How does a small protein get a grip on a surface built largely from loops, where prolines and other nonpolar side chains sit among charged groups and exposed backbone? That was the problem posed by our target, a bacterial protein containing a putative restriction endonuclease domain. The binder was a nanobody of 120 residues. All the structures and binding effects here came from computation, not measurement.

The target sequence was: MNAPLPPTARMTVQEFLDWSARQPETERYELVDGRVVAMTRDSVKHNRAKSAVYRALYDAIQSAPVPCEVFIDGVGVRVGERTVRIPDVVVHCGAEPDPDALLIDTPVIVVEVVSPSSEREDRETKLVDYFALPSVAHYLIVAGTQGAVVHHRRTGEATIDTRILRDGEIVLDPPGLTVSVEALLGPAAAPGAKEIN

The starting nanobody was: DVQLVESGGGLVQAGGSLRLSCAASGFTVGDSTMYWGRQAPGKGREWVSGIWPGGGGTAYASSVKGRFTISRDNAKNTLYLQMNNLKPEDTALYYCAKRFLSGGKFFGYWGQGTQVTVSS

The predicted pose of the binder on its target:
């Protein structure tokens, strides 16, 4: 915890973006209900899992006629008046983002890779946050240790369908992608699956 | 059978407006991801705008954002594209499209298109 302001001080999103730009580049932060929250560092296992998700979505986008781009770590999503999240992987669709932008304005697919420190927040608070954005159609929670992907899919303004998937394909429509559960879990998330004679 | 029939194209002066319609049959527009594309002479197909099912939002290409608005009327099973502040570079054949899943792959249906010509 290394904020120059008291922990009880609240920020607007613009104040947060300005403040975070003045911090050391080695430190990453989110804004949650106006409060600055430091992000934990990645383990090797967590980083490998994020990379597998990124590659799977990148490949799916490249092989489909969809106007989308996938980003890994570091680019924020404004999910409320005073909340900015930095998802592990996000798919944006529509106009090409400004190269200097710090926020994605049209996230369609948001992915969080479970870590011990974030598991409850990924399942509860972030679900509410991400689906507050009308553009978000899919929230994926990748639980590599459990060999599962939790797929939350928007079915209406106030309705979400949830599936727990251990194999097979996930249909991500919008924007019209199919990805395998195995690709999302990747070798980093399922070390036993790589054992070869 | 899925059918998509576009209408509302025509000749318009730069700065003008047009509203395109896409009458759909064989499926429910409100339950599908729908989009508008266009193809200018001598150019490849360009994605213009999309609309998600269930009130899930819209997206626009950079070239039209702020000028074009995609919408739908579920009661009429019709997709719309409101085009404002038209420019000569918007001249193209405009078509609506639906994607569908078959055998694990997405395929596209699209209509014949409606011509939009913007004079300078």
């Amino acid at each position: 915890m290394n904020a120059p302001l008291p922990p009880t001080a609240r920020m607007t999103v613009q104040e947060f973006l300005d403040w975070s730009a003045r911090q050391p580049e080695t430190e990453r932060y989110e804004l949650v209900d106006g409060r600055v929250v430091a992000m934990t560092r990645d383990s090797v296992k967590h980083n490998r899992a994020k990379s597998a998700v990124y590659r799977a979505l990148y490949d799916a986008i490249q092989s489909a006629p969809v106007p989308c781009e996938v980003f890994i770590d570091g680019v924020g999503v404004r999910v409320g008046e005073r909340t900015v999240r930095i998802p592990d992987v996000v798919v944006h669709c529509g106009a090409e983002p400004d190269p200097d932008a710090l926020l994605i304005d049209t996230p369609v697919i948001v992915v969080e890779v479970v870590s011990p420190s974030s598991e409850r927040e990924d399942r509860e608070t972030k679900l509410v946050d991400y689906f507050a954005l009308p553009s978000v159609a899919h929230y994926l929670i990748v639980a590599g240790t459990q060999g599962a992907v939790v797929h939350h899919r928007r079915t209406g303004e106030a309705t979400i369908d949830t599936r727990i998937l251990r194999d097979g394909e996930i249909v991500l429509d919008p924007p019209g992608l199919t990805v395998s559960v195995e690709a999302l879990l990747g070798p980093a998330a399922a070390p036993g699956a790589k054992e070869i004679n | 059978d899925v059918q998509l029939v576009e209408s509302g194209g025509g000749l318009v002066q730069a700065g003008g407006s047009l509203r395109l319609s896409c009458a759909a049959s064989g499926f429910t527009v409100g339950d599908s991801t729908m989009y508008w594309g266009r193809q200018a002479p001598g150019k490849g197909r360009e994605w213009v705008s999309g609309i998600w099912p269930g009130g899930g939002g819209t997206a626009y290409a950079s070239s039209v954002k702020g000028r074009f608005t995609i919408s739908r009327d579920n009661a009429k099973n019709t997709l719309y594209l409101q085009m404002n502040n038209l420019k000569p570079e918007d001249t193209a054949l405009y078509y609506c499209a639906k994607r569908f899943l078959s055998g694990g792959k997405f395929f596209g249906y699209w209509g014949q298109g409606t011509q939009v010509t913007v004079s300078s």

In the starting model, the binder's CDR3 lay along the target's V171 to L177 stretch, using R99, L101 and F106. From CDR2, W52 and P53 met the target's P174, while T33 in CDR1 hydrogen bonded to its D173. The framework helped too: W47 rested on target P67 and G94, Y60 and S62 bonded to the backbone of target A95 and E96, and K65 formed a salt bridge with target D105. Each round mutated the best design so far, which I'll call the baseline.

Round one combined L101->M and F106->L in CDR3, and the variant was predicted to bind worse. L101 had touched the target's V171, and F106 had covered its V171, D173, G176 and L177. The variant could not be placed reliably, so I can only suggest that leucine was a poor substitute for a broad aromatic face.

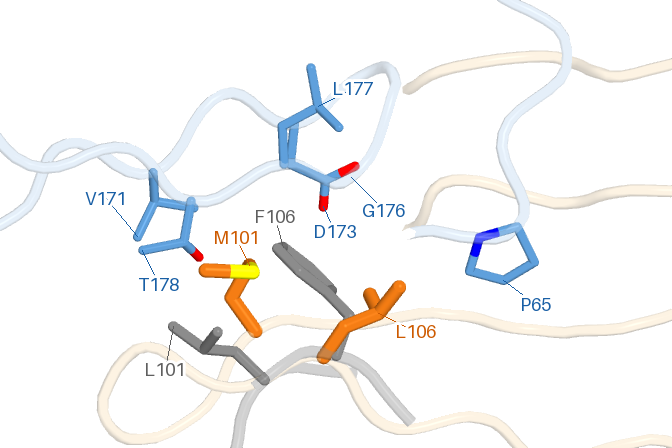
F106->L and L101->M are laid onto the earlier pose near target P65, V171 and L177, with old side chains gray, new ones orange and target residues blue. The close-ups each come from a single predicted structure, whose polar contacts are dashed; the discussion ignores those that don't recur across predictions.

In round two, G56->S with F106->R made modelled binding far worse. In CDR2, G56 had only grazed target P134, S135 and R154, and again no dependable pose emerged. A charge on the largely nonpolar patch under F106 was a plausible cause, though the serine may have contributed. The starting design remained the baseline.

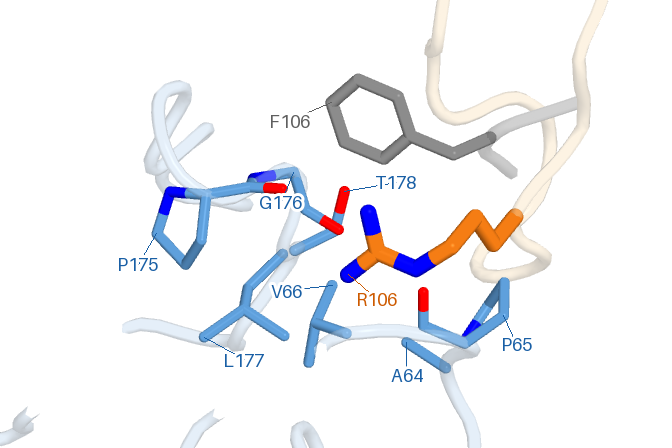
F106->R is laid onto the earlier pose beside target P65, G176 and L177.

Round three brought G55->F in CDR2 and G108->L in CDR3, and predicted binding improved greatly. Neither glycine had offered much contact. Now F55 lay against the target's G156 and E157, and L108 against its P65. The pose shifted: binder R99 gained a salt bridge to target D173, and binder Y35 and W52 bonded to the backbone of target P65 and P175 respectively, while L101 left target V171. Burying more nonpolar surface probably helped, but I can't divide the credit. Both mutations entered the baseline.

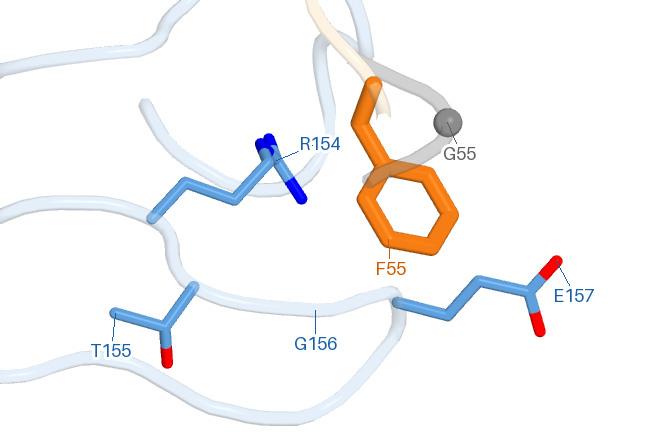
G55->F is shown with target R154, T155, G156 and E157.

In round four, R99->G was predicted to leave a far poorer binder. Arginine had paired with the target's D173 and bonded to its P175 backbone, whereas glycine made no lasting contact. Binder T33 and Y35 picked up hydrogen bonds to those partners, but these neutral groups apparently could not stand in for the charged side chain.

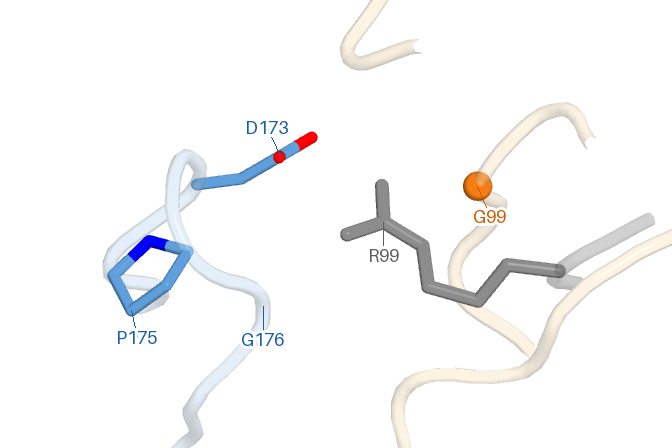
R99->G is shown with target D173, P175 and G176.

Round five's variant, F55->V with R99->Y, was computed to bind far worse. It had no trustworthy pose to inspect. Chemically, tyrosine could not keep the salt bridge to target D173, and valine had less reach than the ring that had touched target G156 and E157. Either loss could have mattered.

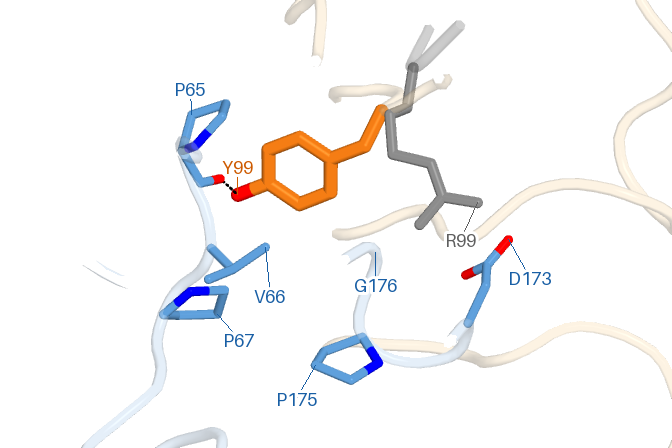
R99->Y is shown with target P65, V66, D173 and P175.

In round six, G57->L made the nanobody a better binder in the model. This CDR2 glycine had made no stable contact, but leucine settled against target S135 and P174. Its neighbour F55 moved off the target's G156 and onto A137, R154 and P174. The leucine seemed both to fill empty space and to reseat the ring, and it was carried forward.

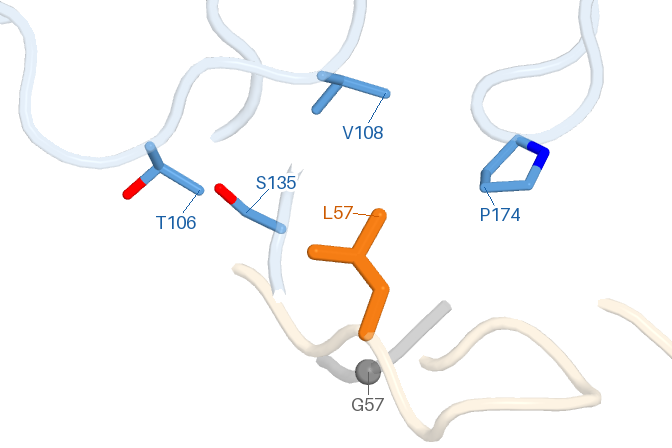
G57->L is shown with target T106, V108, S135 and P174.

Round seven tried G104->E in CDR3, and predicted binding deteriorated sharply. The backbone hydrogen bond to target T178 survived, and glutamate added contact with target E169 and V171. However, binder W47, W52 and L57 lost their contacts with target G94, P175 and S135 respectively. A side chain here may have disturbed the wider fit, perhaps with some repulsion between the acids.

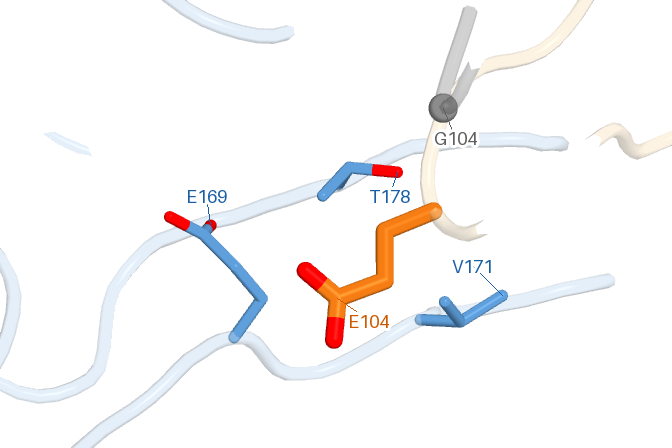
G104->E is shown with target E169, V171 and T178.

In round eight, W52->Y and F55->W were expected to leave a much poorer binder. Y52 still touched target P174 and P175, but lacked tryptophan's contact with target P67 and its hydrogen bond to the P175 backbone. W55 kept phenylalanine's partners and added a bond to the backbone of target P134. That pointed to position 52, without isolating it.

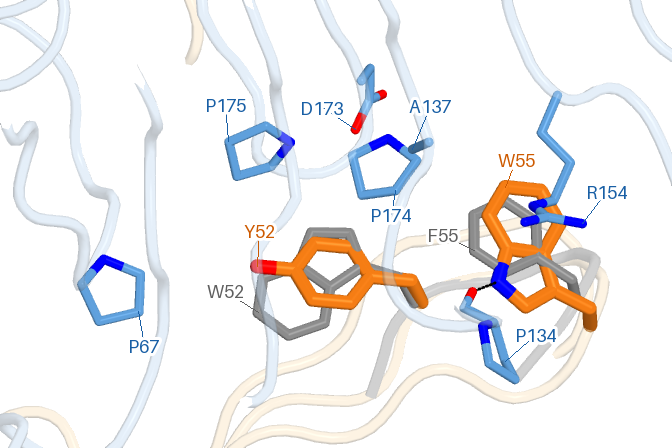
W52->Y and F55->W are shown with target P67, P134, R154, P174 and P175.

Round nine's G104->N variant was predicted to bind far worse. Asparagine also kept the backbone bond to target T178 and reached its V171, but the pose moved, taking binder W47 off target P67 and G94, and W52 off target P174. Since asparagine is neutral, charge could not explain both results at 104. More likely, the loop needed glycine's small size or backbone freedom.

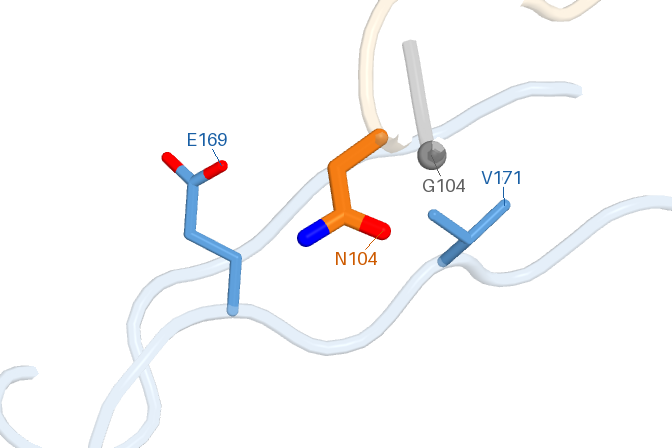
G104->N is shown near target E169 and V171, with the old binder laid onto the new pose.

In round ten, F55->I with A59->S made computed binding much weaker. F55 had rested on target A137, R154 and P174, while A59 in CDR2 had just brushed target C93 and G94. Branched isoleucine may have fitted poorly where a flat ring had been, but without a reliable pose that remained a guess.

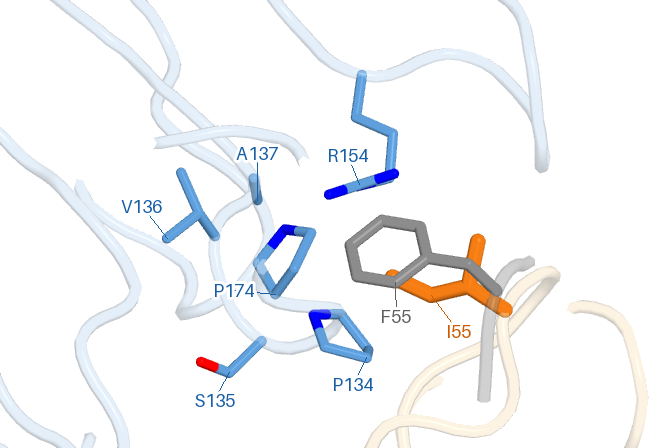
F55->I is laid onto the earlier pose near target A137, R154 and P174.

Round eleven paired T33->Y with A59->V, and modelled binding fell steeply. Position 33 merely traded a faint contact with target D173 for one with target P67. Valine pressed more closely on the target's C93 and G94, yet binder Y35 lost its bond to target P65, and L57 left target P174. Extra bulk in one place may have loosened the interface elsewhere.

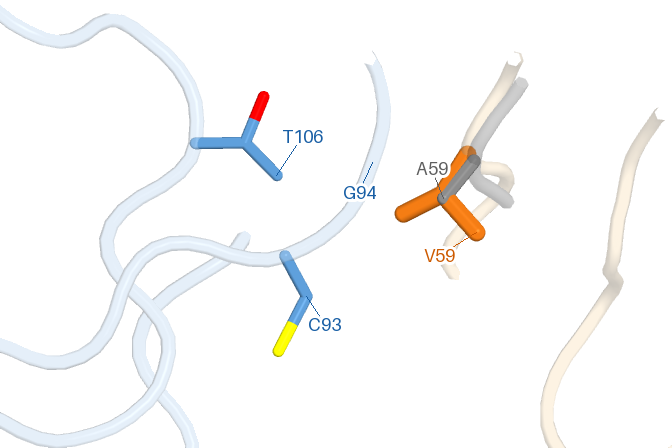
A59->V is shown with target C93, G94 and T106.

In round twelve, R99->K and F107->Y were predicted to give a poorer binder. Lysine preserved the salt bridge to target D173 and the bond to its P175 backbone, and either ring at 107 only skimmed target P65. Binder F55 did lose target A137, but the contacts offered no clear explanation.

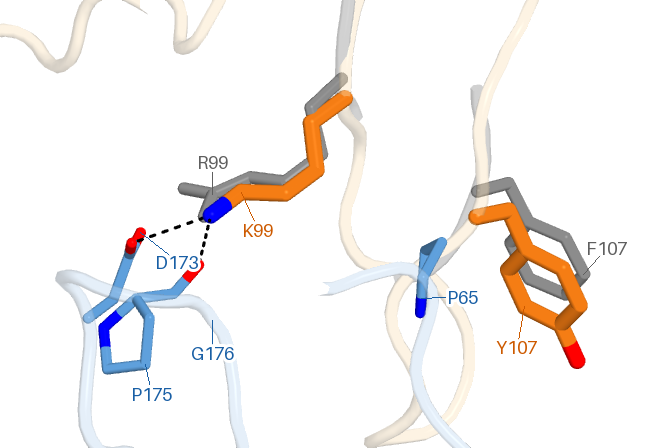
R99->K and F107->Y are shown with target P65, D173, P175 and G176.

Round thirteen's variant carried W52->F alone, and it bound far worse in the calculation. Tryptophan had spanned target P67, P174 and P175 while hydrogen bonding to the P175 backbone. Phenylalanine is smaller and has no side-chain donor, and the variant found no convincing pose. Taken with the tyrosine result, this suggested that the site needed the indole's particular size and geometry.

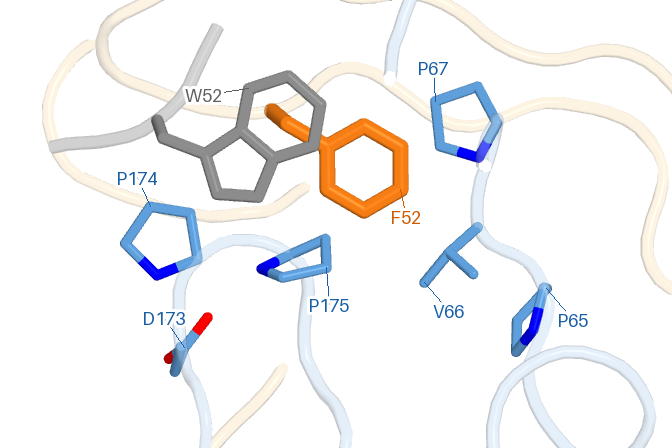
W52->F is shown with target P67, P174 and P175.

In round fourteen, F55->W with F106->W made little difference to predicted binding. W55 again added a bond to the target's P134 backbone. W106 kept the old ring's contacts, reached target A64, and bonded to target T178 and the G176 backbone, while binder G104 lost its own bond to T178. New hydrogen bonds must repay the cost of displacing water, so gains and losses may have cancelled. The baseline stayed as it was.

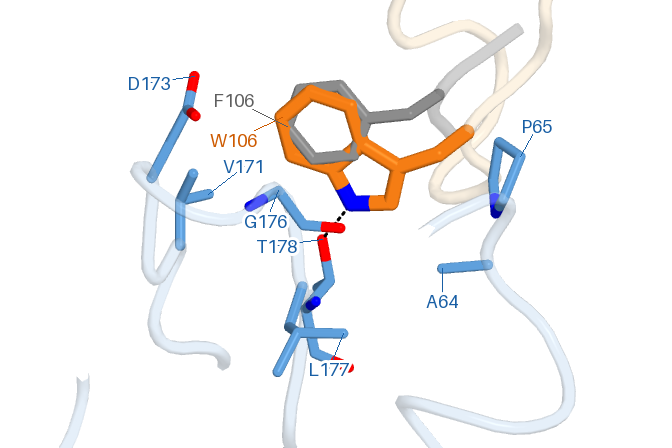
F106->W is shown with target A64, P65, V171, G176 and T178.

Round fifteen tested F55->Q, and computed binding declined. The ring's packing against target A137, R154 and P174 gave way to glancing contact with target G156 and E157, and binder L57 lost target S135. A flexible, polar side chain seemed unable to cover that surface or support the neighbouring leucine.

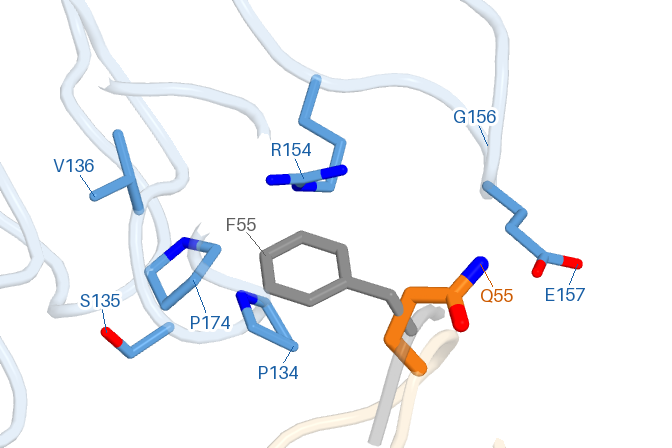
F55->Q is shown with target S135, R154, G156, E157 and P174.

In round sixteen, P53->K and L101->R were predicted to yield a better binder. Neither old residue had a persistent contact in the baseline. K53 only approached target D173, R101 lightly touched target V171 and T178, and binder F106 lost contact with D173. Those contacts did not explain the gain, although positive charge near an acidic stretch might have helped. Both mutations joined the baseline.

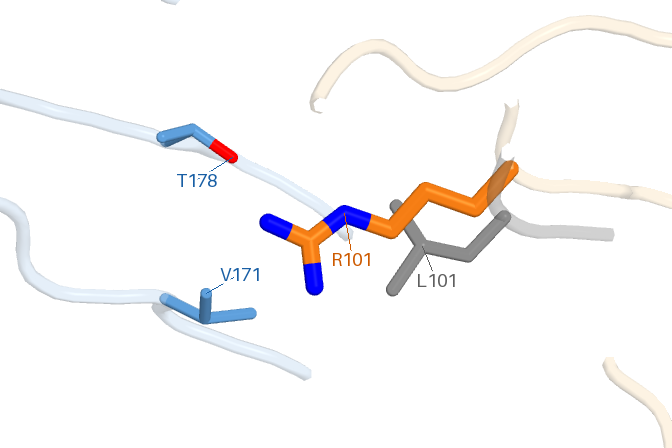
L101->R is shown with target V171 and T178.

Round seventeen's variant, F55->Q with L57->Q, was expected to bind far worse. Together, the original residues had covered target V108, S135, A137, R154 and P174, whereas the glutamines scarcely reached the target. The drop exceeded that for F55->Q alone on the previous baseline, which was consistent with both nonpolar side chains contributing.

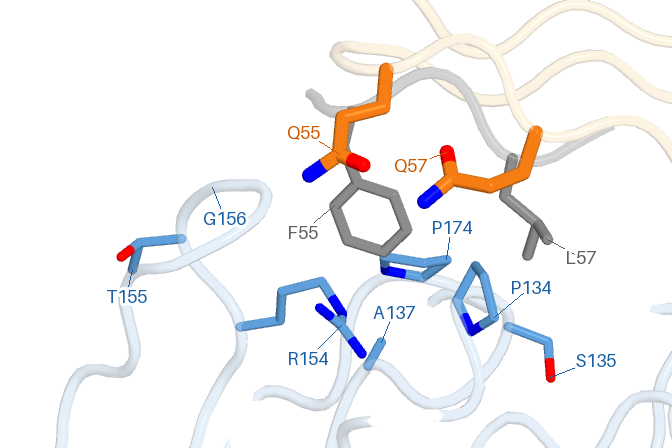
F55->Q and L57->Q are shown with target S135, A137, R154 and P174.

In round eighteen, R99->Y on its own made predicted binding far worse. Tyrosine lay against target P65, V66 and G176 and bonded to the G176 backbone, but gave up arginine's links to target D173 and P175. Binder K53 took over the salt bridge, yet F55, L57 and F106 lost target A137, P174 and P65 respectively. Supplying the charge from elsewhere apparently could not preserve the fit.

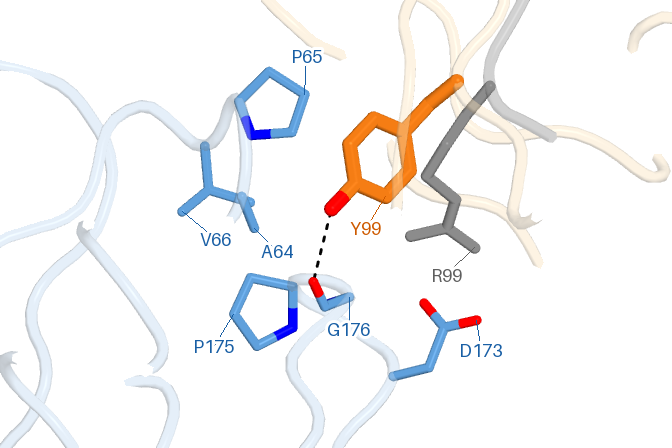
R99->Y is shown with target P65, V66, D173, P175 and G176.

The best design was therefore the one from round sixteen, carrying P53->K, G55->F, G57->L, L101->R and G108->L. It had a confidently modelled interface and was predicted to bind far better than the start.

Its sequence was: DVQLVESGGGLVQAGGSLRLSCAASGFTVGDSTMYWGRQAPGKGREWVSGIWKGFGLTAYASSVKGRFTISRDNAKNTLYLQMNNLKPEDTALYYCAKRFRSGGKFFLYWGQGTQVTVSS

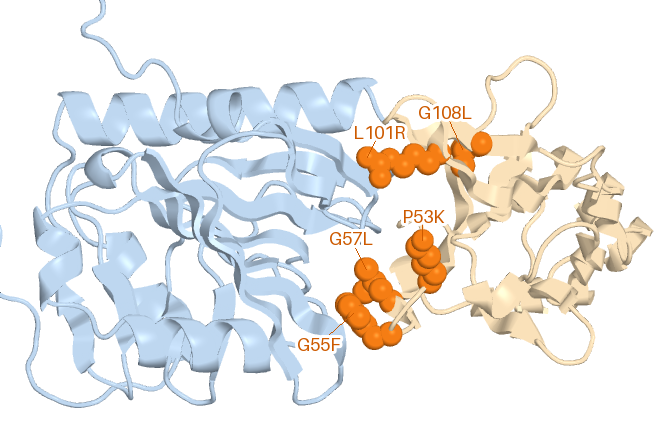
The whole final complex is shown with the target pale blue, the binder pale orange and the side chains that differ from the start as orange spheres.

So what did this target want? The predictions favored nonpolar cover around its prolines, held in register by polar bonds. On the binder, that meant tryptophan at 52 across target P67, P174 and P175, with an aromatic ring at 55 and leucine at 57 sharing P174. It meant arginine at 99 for the target's D173 and P175 backbone, an aromatic ring at 106 over target V171, G176 and L177, and glycine at 104 beside target T178. Leucine at 108, against target P65, and the positive charges at 53 and 101 were favored too, though only tested in pairs of mutations. Binder Y35, W47, Y60 and S62 supplied further contacts that were never varied.

The predictions argued against smaller rings at 52, glutamine or branched aliphatic residues at 55, replacing the arginine at 99, adding a side chain at 104, and losing the ring at 106, although some of that evidence also came from paired mutations. Above all, they disfavored gaining a local contact at the cost of unseating the residues that already covered the target's prolines.